# Fitting a two-helix minibinder to a C39-like peptidase domain

An arginine stands at one end of this binding site, offering a charged tip and a long, greasy stem beside a stretch of aromatic and aliphatic side chains. It belongs to a peptidase C39-like domain-containing protein from Desulfovibrionaceae, the target of a 63-residue minibinder. Every structure and binding change described here was computed, not measured.

Target sequence: MQPFYQGKIDNFCAMYAVLNALQVLFNLGPLQARRIFNRTLSAQAADPEEFSRILEHRTDYTALVDFMLDDVRRHEFPALQVRAPFDANAGSEEVWETLRSCARPPMPLVSVFRFLRIAPPSEKPYVDHWTVGHYMDMEGLHFLDCSLEAGALYCLPYAKLTDAWRPLSREYVVIPPESVRILSHARSFGLPL

Starting binder: HKLEILKEQFPKLIQQLLKLFSKLLEGEIDDEDFEEELKKIIEELKKVLKKIREEEEEEEEEN

The two are predicted to dock like this:
Amino acid sequence: MQPFYQGKIDNFCAMYAVLNALQVLFNLGPLQARRIFNRTLSAQAADPEEFSRILEHRTDYTALVDFMLDDVRRHEFPALQVRAPFDANAGSEEVWETLRSCARPPMPLVSVFRFLRIAPPSEKPYVDHWTVGHYMDMEGLHFLDCSLEAGALYCLPYAKLTDAWRPLSREYVVIPPESVRILSHARSFGLPL
Amino acid sequence: HKLEILKEQFPKLIQQLLKLFSKLLEGEIDDEDFEEELKKIIEELKKVLKKIREEEEEEEEEN
């Protein structure tokens, strides 16, 4: 499966992550993707100050993702279910185990989340990006990522994942737990999430 | 008035942006042309939004 690619400009990565997650769950076509994307962008543009924050990478992208998912559930896919299982205090082990359990066949579950890449000794992330957790294997969690640029991450090994308050001595990844959204199809055989 | 003209420009640039994304999602534009056009629209949007903030601050000081 090929993602919808964002190009080099990363202002809208969170919106692309949602579209790619919907492609996994619902086999989303380009026409539906255009309607969803443009409807969300138009809603954000109704407030020019909020739109300015998107252009400056300062917006609350979690709120944008939530707006977009609710809008999609109402207009395109009423069967879409969304869970936000964590607050900011959840640990990376709990996040990892939840993402692993969601990656189990035959149920098509998919996650959307923010991740940060940090390269010590810098504490400032050099990547701050939104992606789709697609499936997991022995190498780790595989992403369906909209970026083809440097800093893209396509597979996250567990050993690289840590909490924001527990930095590692080598390059590591943080997933803000409150960013995690788990998407499912309501008709997905009654599996609880 | 300057502020009114700027506030009319913003939605026109948004319409251009929406059209550009539609072309990308439908495969009607390649990645290089998309990146060039997107840069132009984003820079124009940033300029217009900055001028709107500046004009609103000036009008508040005058009133």

That arginine, target Arg34, formed a salt bridge with binder Glu26. The binder's first helix lay along target Phe37, Leu41 and Phe51, while its second reached target Lys8, Ile9 and Leu55. Each variant was compared with the template, meaning the best design up to that point, and substitutions always refer to the binder.

## F10D/R53E

Binder Phe10 rested on target Ala45, Pro48 and Phe51, while binder Arg53 paired with target Glu49 and hydrogen-bonded to Ser52. This variant's predicted binding was weaker than the template's. No reliable pose emerged, but a charge on a nonpolar patch and an acid facing target Glu49 are both plausible liabilities.

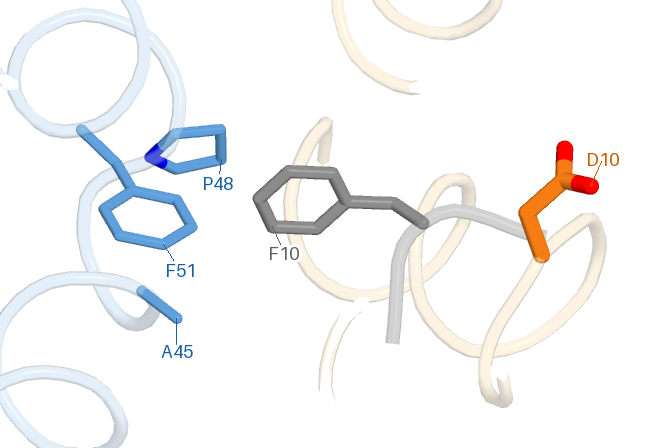
F10D, with the old side chain in gray, the new one in orange, and target Ala45, Pro48 and Phe51 in blue. Only one of the repeated predictions is pictured each time, with dashes for its possible hydrogen bonds; only those that persist from model to model count as bonds in the text.

## F10P/R53N

The same two anchors became proline and asparagine, which impaired modelled binding. Again the binder could not be placed with confidence. Proline may disturb the first helix, and asparagine cannot form a salt bridge.

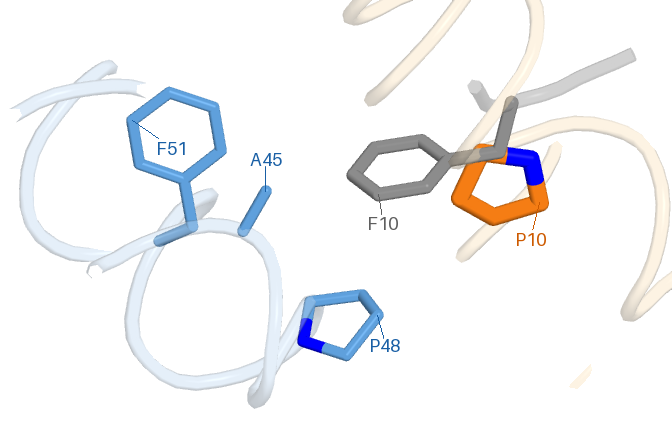
F10P beside target Ala45, Pro48 and Phe51.

## F21H/L38N

Binder Phe21 sat against target Phe12, Tyr16, Phe37 and Leu41, and binder Leu38 against target Ile9. The pair was highly favorable for predicted binding and became the template.

His21 gave up target Leu41 but kept the three aromatic neighbors and hydrogen-bonded to Tyr16, while binder Asn38 only grazed target Phe12. Binder Leu24 and Phe34 also gained contact with target Tyr5. A ring that can both pack and hydrogen-bond may suit this spot, though neither substitution was tested alone.

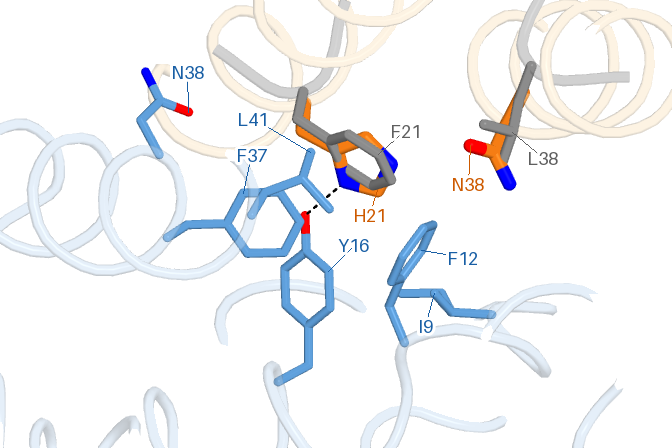
F21H/L38N among target Ile9, Phe12, Tyr16, Phe37, Asn38 and Leu41.

## L18V/E35K

Binder Leu18 touched target Asn38 and Leu41, and binder Glu35 hydrogen-bonded to target Tyr5 and the Lys8 backbone. This variant was dropped, with poorer predicted binding. Val18 no longer reached target Leu41, and Lys35 traded its hydrogen bonds for a salt bridge to target Glu149. Either loss could have mattered.

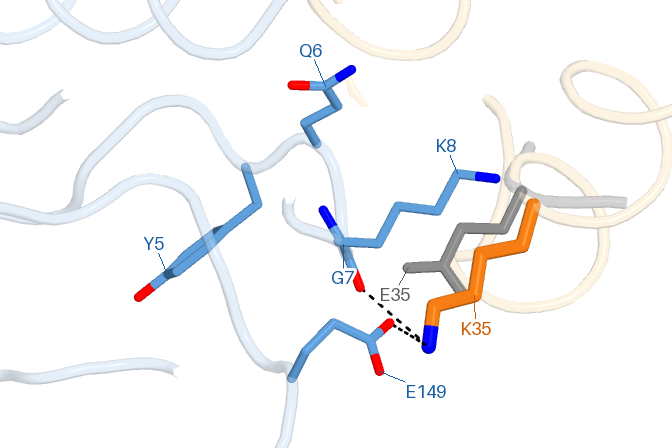
E35K near target Tyr5, Gly7, Lys8 and Glu149.

## F10L/I14V

Binder Phe10 and Ile14 shared target Ala45 and Phe51. With both made smaller, computed binding stayed about level. Leu10 merely brushed target Pro48, but Val14 kept both partners and binder Leu45 picked up target Phe51 and Leu55, perhaps compensating.

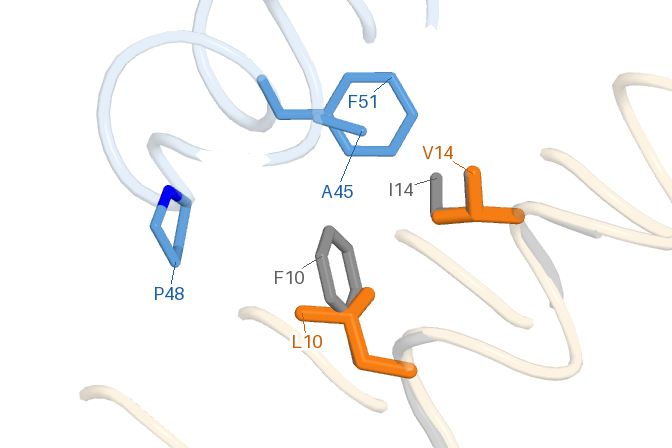
F10L/I14V against target Ala45, Pro48 and Phe51.

## L24K/E35K

Binder Leu24 lay against target Tyr5 and Tyr16, and Glu35 held the loop at target Tyr5 and Lys8. The double-lysine variant was predicted to bind about as tightly as the template. Lys24 retained target Tyr16, while Lys35 hardly touched anything. The hydrogen bonds of Glu35 thus looked dispensable, shifting suspicion for the earlier loss toward L18V.

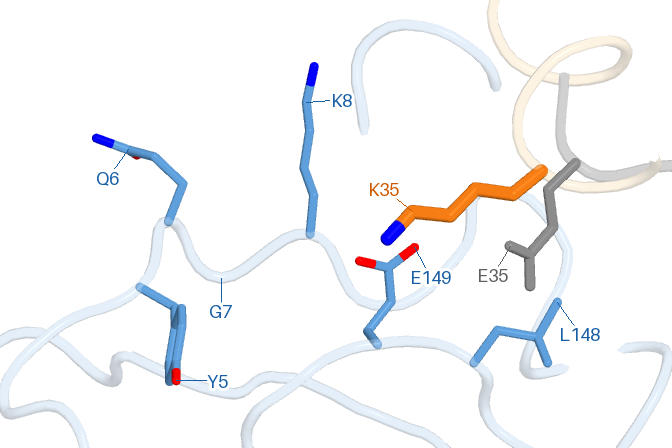
E35K near target Tyr5, Lys8, Leu148 and Glu149.

## F10Y/K39Q

Binder Phe10 covered target Ala45, Pro48 and Phe51, whereas Lys39 had no lasting partner. Predicted binding was stronger than the template's, and both substitutions were carried forward.

Tyr10 packed against target Ala45 and Pro48 and hydrogen-bonded to the Ala45 backbone, while binder Leu17 gained target Phe51. Gln39 made no steady contact. The added hydroxyl is the likelier explanation, although its effect was not isolated.

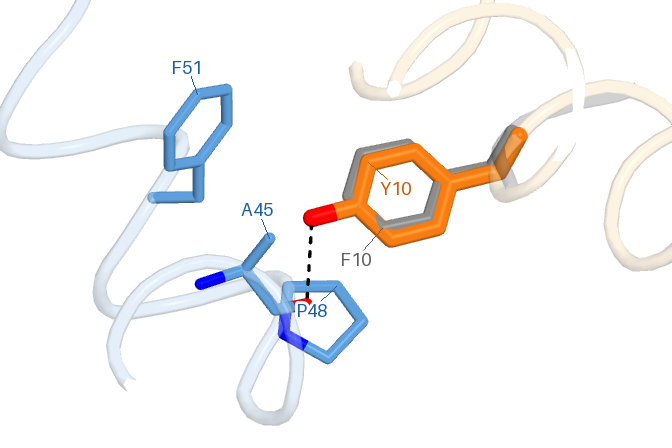
F10Y beside target Ala45, Pro48 and Phe51.

## I42V/I52M

Binder Ile42 bridged target Phe12 and Leu55, while Ile52 made no steady contact. These substitutions had little effect on modelled binding. Val42 kept only target Leu55 and Met52 stayed out of the interface, suggesting some slack at position 42.

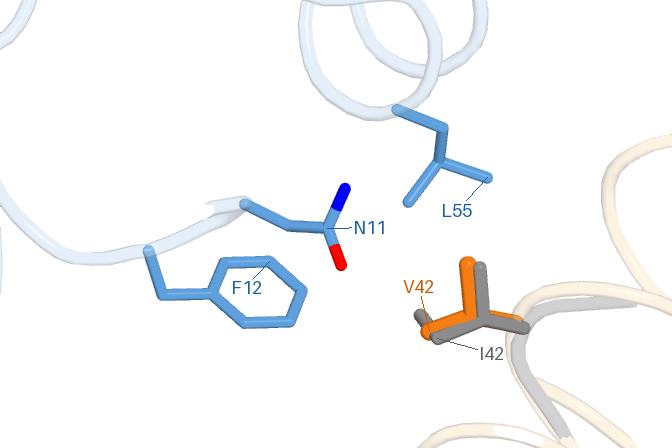
I42V near target Asn11, Phe12 and Leu55.

## L24W/L49I

Binder Leu24 touched target Tyr5 and Tyr16, and binder Leu49 touched target Pro48 and Ser52. The pair was neutral for predicted binding. Ile49 kept both contacts, and Trp24 hydrogen-bonded to the target Tyr5 backbone. Binder Asp31 and Phe34 lost their hold on that tyrosine, possibly cancelling any benefit.

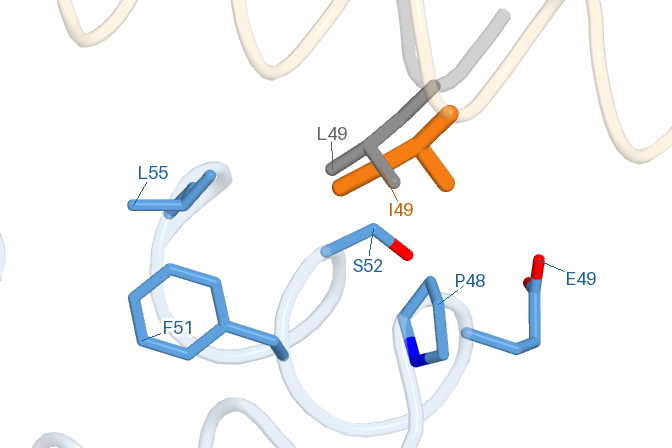
L49I near target Pro48, Phe51, Ser52 and Leu55.

## F34W/E35L

Binder Phe34 packed against target Tyr5 and Ile9, next to the hydrogen bonds of Glu35. This variant was set aside, its computed binding poorer. Trp34 only skimmed target Gln6 and Asp10, and Leu35 scarcely met target Tyr5. The larger ring may not fit where phenylalanine did.

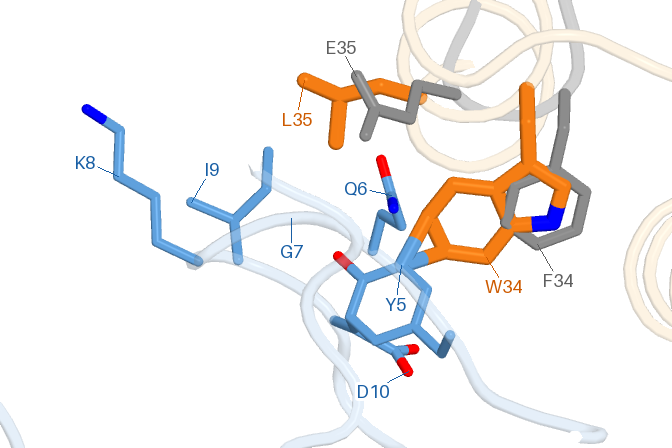
F34W/E35L along the target stretch from Tyr5 to Asp10.

## F34W/K46M

Here the replacement of binder Phe34 was paired with one at Lys46, which leaned on target Leu55. Predicted binding went down. Met46 preserved that contact, but Trp34 again left target Tyr5 and Ile9, settling on Gln6. Two losses sharing F34W made the tryptophan the likely cause.

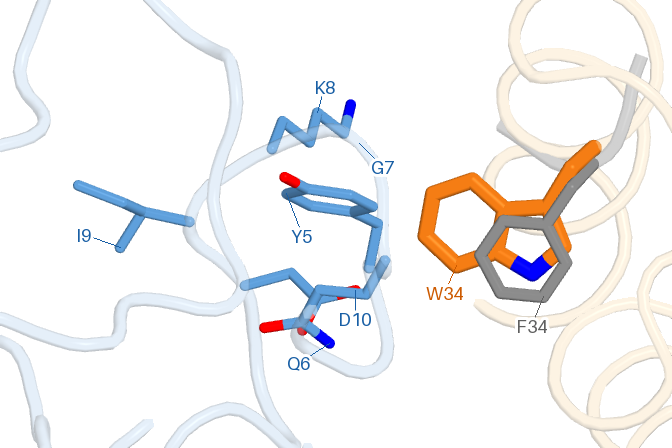
F34W beside target Tyr5, Gln6 and Ile9.

## L18M/I42M

Binder Leu18 met target Asn38 and Leu41, and binder Ile42 met target Phe12 and Leu55. The variant was expected to bind about as tightly as the template. Both methionines kept those partners, with Met18 adding target Ser42 and Met42 adding target Asn11. Unlike valine, methionine at 18 still reached Leu41, which may explain its tolerance.

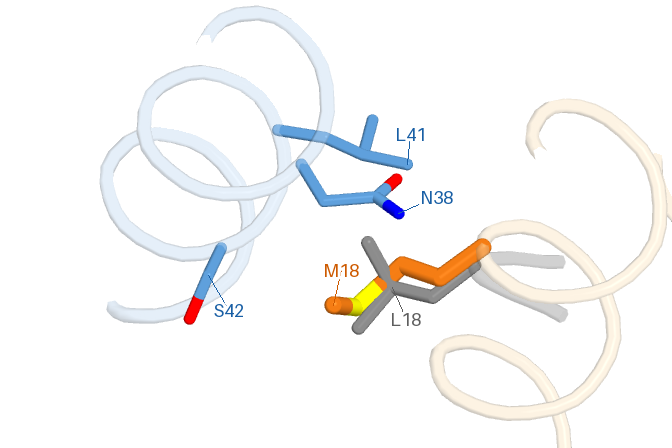
L18M against target Asn38, Leu41 and Ser42.

## F34R/L49G

Binder Phe34 sat on target Tyr5 and Ile9, and binder Leu49 on target Pro48 and Ser52. Modelled binding was weaker than the template's. Arg34 of the binder barely reached target Ile9, Gly49 had no steady contact, and binder Tyr10 and Ser22 lost their hydrogen bonds. Stripping nonpolar packing from both ends of the second helix probably loosened the fit.

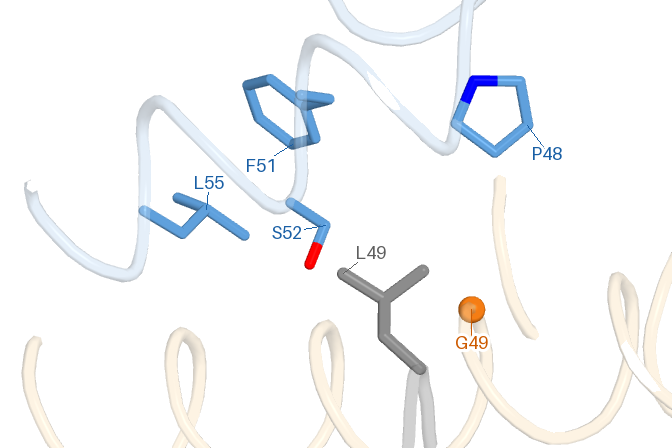
L49G near target Pro48, Phe51, Ser52 and Leu55.

## L24Y/N38V

Binder Leu24 contacted target Tyr5 and Tyr16, while binder Asn38 lightly touched target Ile9 and Phe12. The substitutions impaired predicted binding. Tyr24 hydrogen-bonded to the target Tyr5 backbone and Val38 packed on target Ile9, but binder Leu17 and Leu25 lost contacts. Since tryptophan at 24 had been tolerated with the same hydrogen bond, N38V is the tentative suspect.

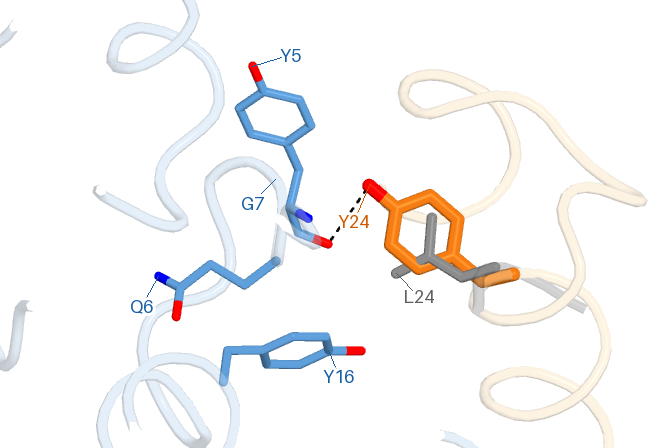
L24Y beside target Tyr5, Gln6, Gly7 and Tyr16.

## E35K/I42V

Binder Glu35 engaged target Tyr5 and Lys8, and binder Ile42 touched target Phe12 and Leu55. The combination was neutral for computed binding. Lys35 formed a salt bridge with target Glu149 and Val42 kept target Leu55. The new charge pair, probably exposed to water, brought no evident gain.

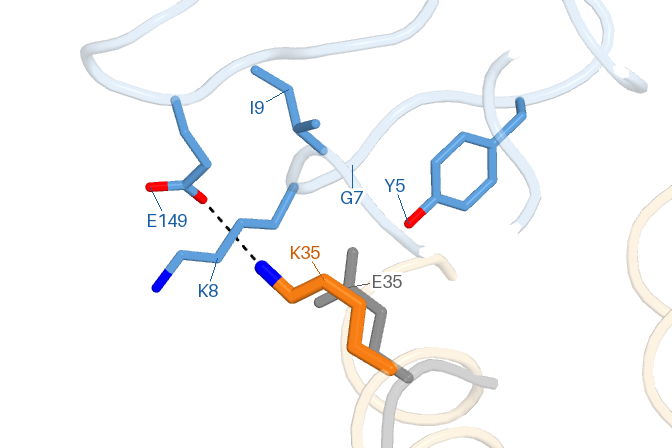
E35K near target Tyr5, Lys8 and Glu149.

## L17I/E35T

Binder Leu17 spanned target Phe12, Leu41 and Phe51, while Glu35 hydrogen-bonded to the target loop. The prediction was neither a gain nor a loss. Ile17 kept only target Phe12, and Thr35 grazed target Gly7 and Lys8. Binder Tyr10 and Leu45 picked up target Phe51, which may have made up the difference.

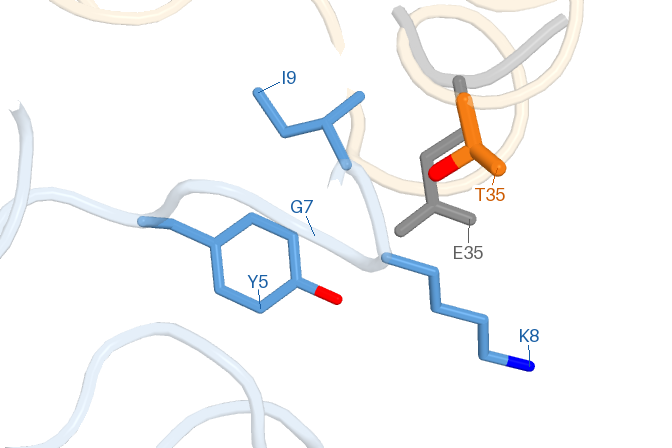
E35T near target Tyr5, Gly7, Lys8 and Ile9.

## I14N/L49I

Binder Ile14 packed on target Ala45 and Phe51, and binder Leu49 on target Pro48 and Ser52. With these substitutions, modelled binding fell. Asn14 hardly touched either partner, and Ile49 kept only target Ser52. Because L49I had appeared in a neutral variant, a polar amide on this nonpolar patch is the likelier cause.

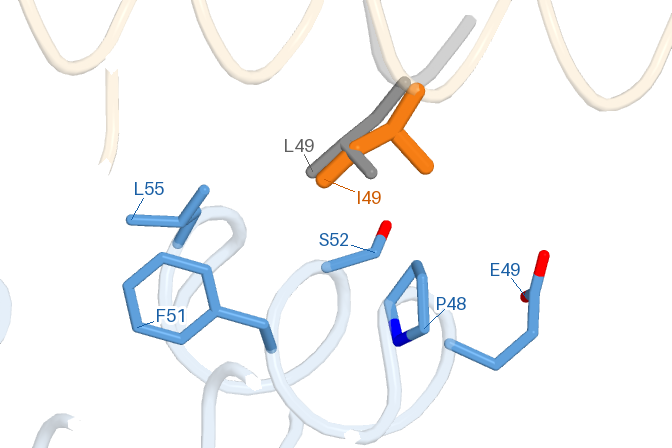
L49I near target Pro48, Phe51, Ser52 and Leu55.

## E35A/L45I

Binder Glu35 bonded to target Tyr5 and Lys8, while binder Leu45 just brushed target Phe51 and Leu55. This variant was predicted to bind about as tightly as the template. Ala35 made no steady contact, and Ile45 packed against both neighbors. Position 35 again appeared to contribute little.

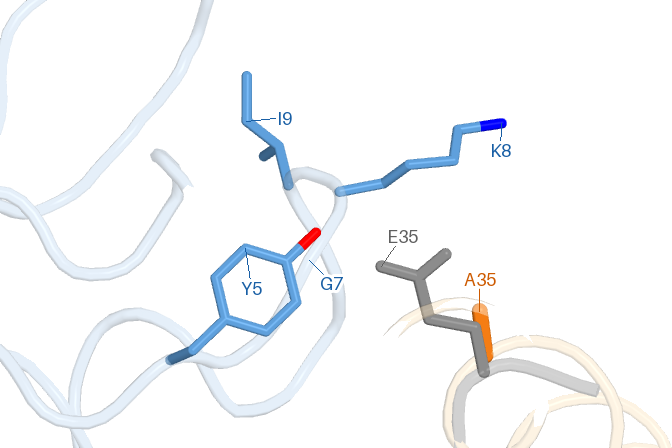
E35A near target Tyr5, Gly7, Lys8 and Ile9.

## What this target wants

The best design carried F10Y/F21H/L38N/K39Q. It had a confidently modelled interface and far better predicted binding than the start.

Final binder: HKLEILKEQYPKLIQQLLKLHSKLLEGEIDDEDFEEENQKIIEELKKVLKKIREEEEEEEEEN

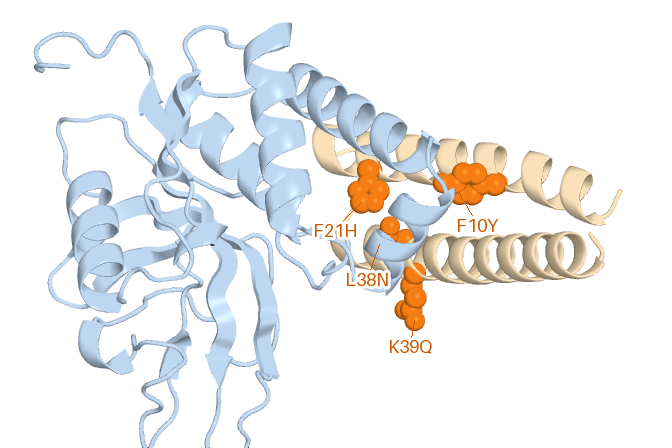
The final complex, with the target in pale blue, the binder in pale orange and the side chains changed from the start as orange spheres.

The predictions favor rings that pack and also hydrogen-bond: binder His21 at target Tyr16, and binder Tyr10 at the target Ala45 backbone. These arrived with binder Asn38 and Gln39, respectively, so the credit remains shared.

They also favor nonpolar support: isoleucine or valine at binder position 14 over target Ala45 and Phe51, leucine or methionine at 18 reaching target Leu41, phenylalanine at 34 against target Tyr5 and Ile9, and leucine or isoleucine at 49. Binder Leu25 and Glu26 held target Arg34 but were never varied. Binder positions 35 and 42 were forgiving.

Judging from paired substitutions, the predictions disfavor tryptophan or arginine at binder position 34, asparagine at 14, valine at 18 or 38, glycine at 49, and aspartate or proline at 10 combined with the loss of Arg53.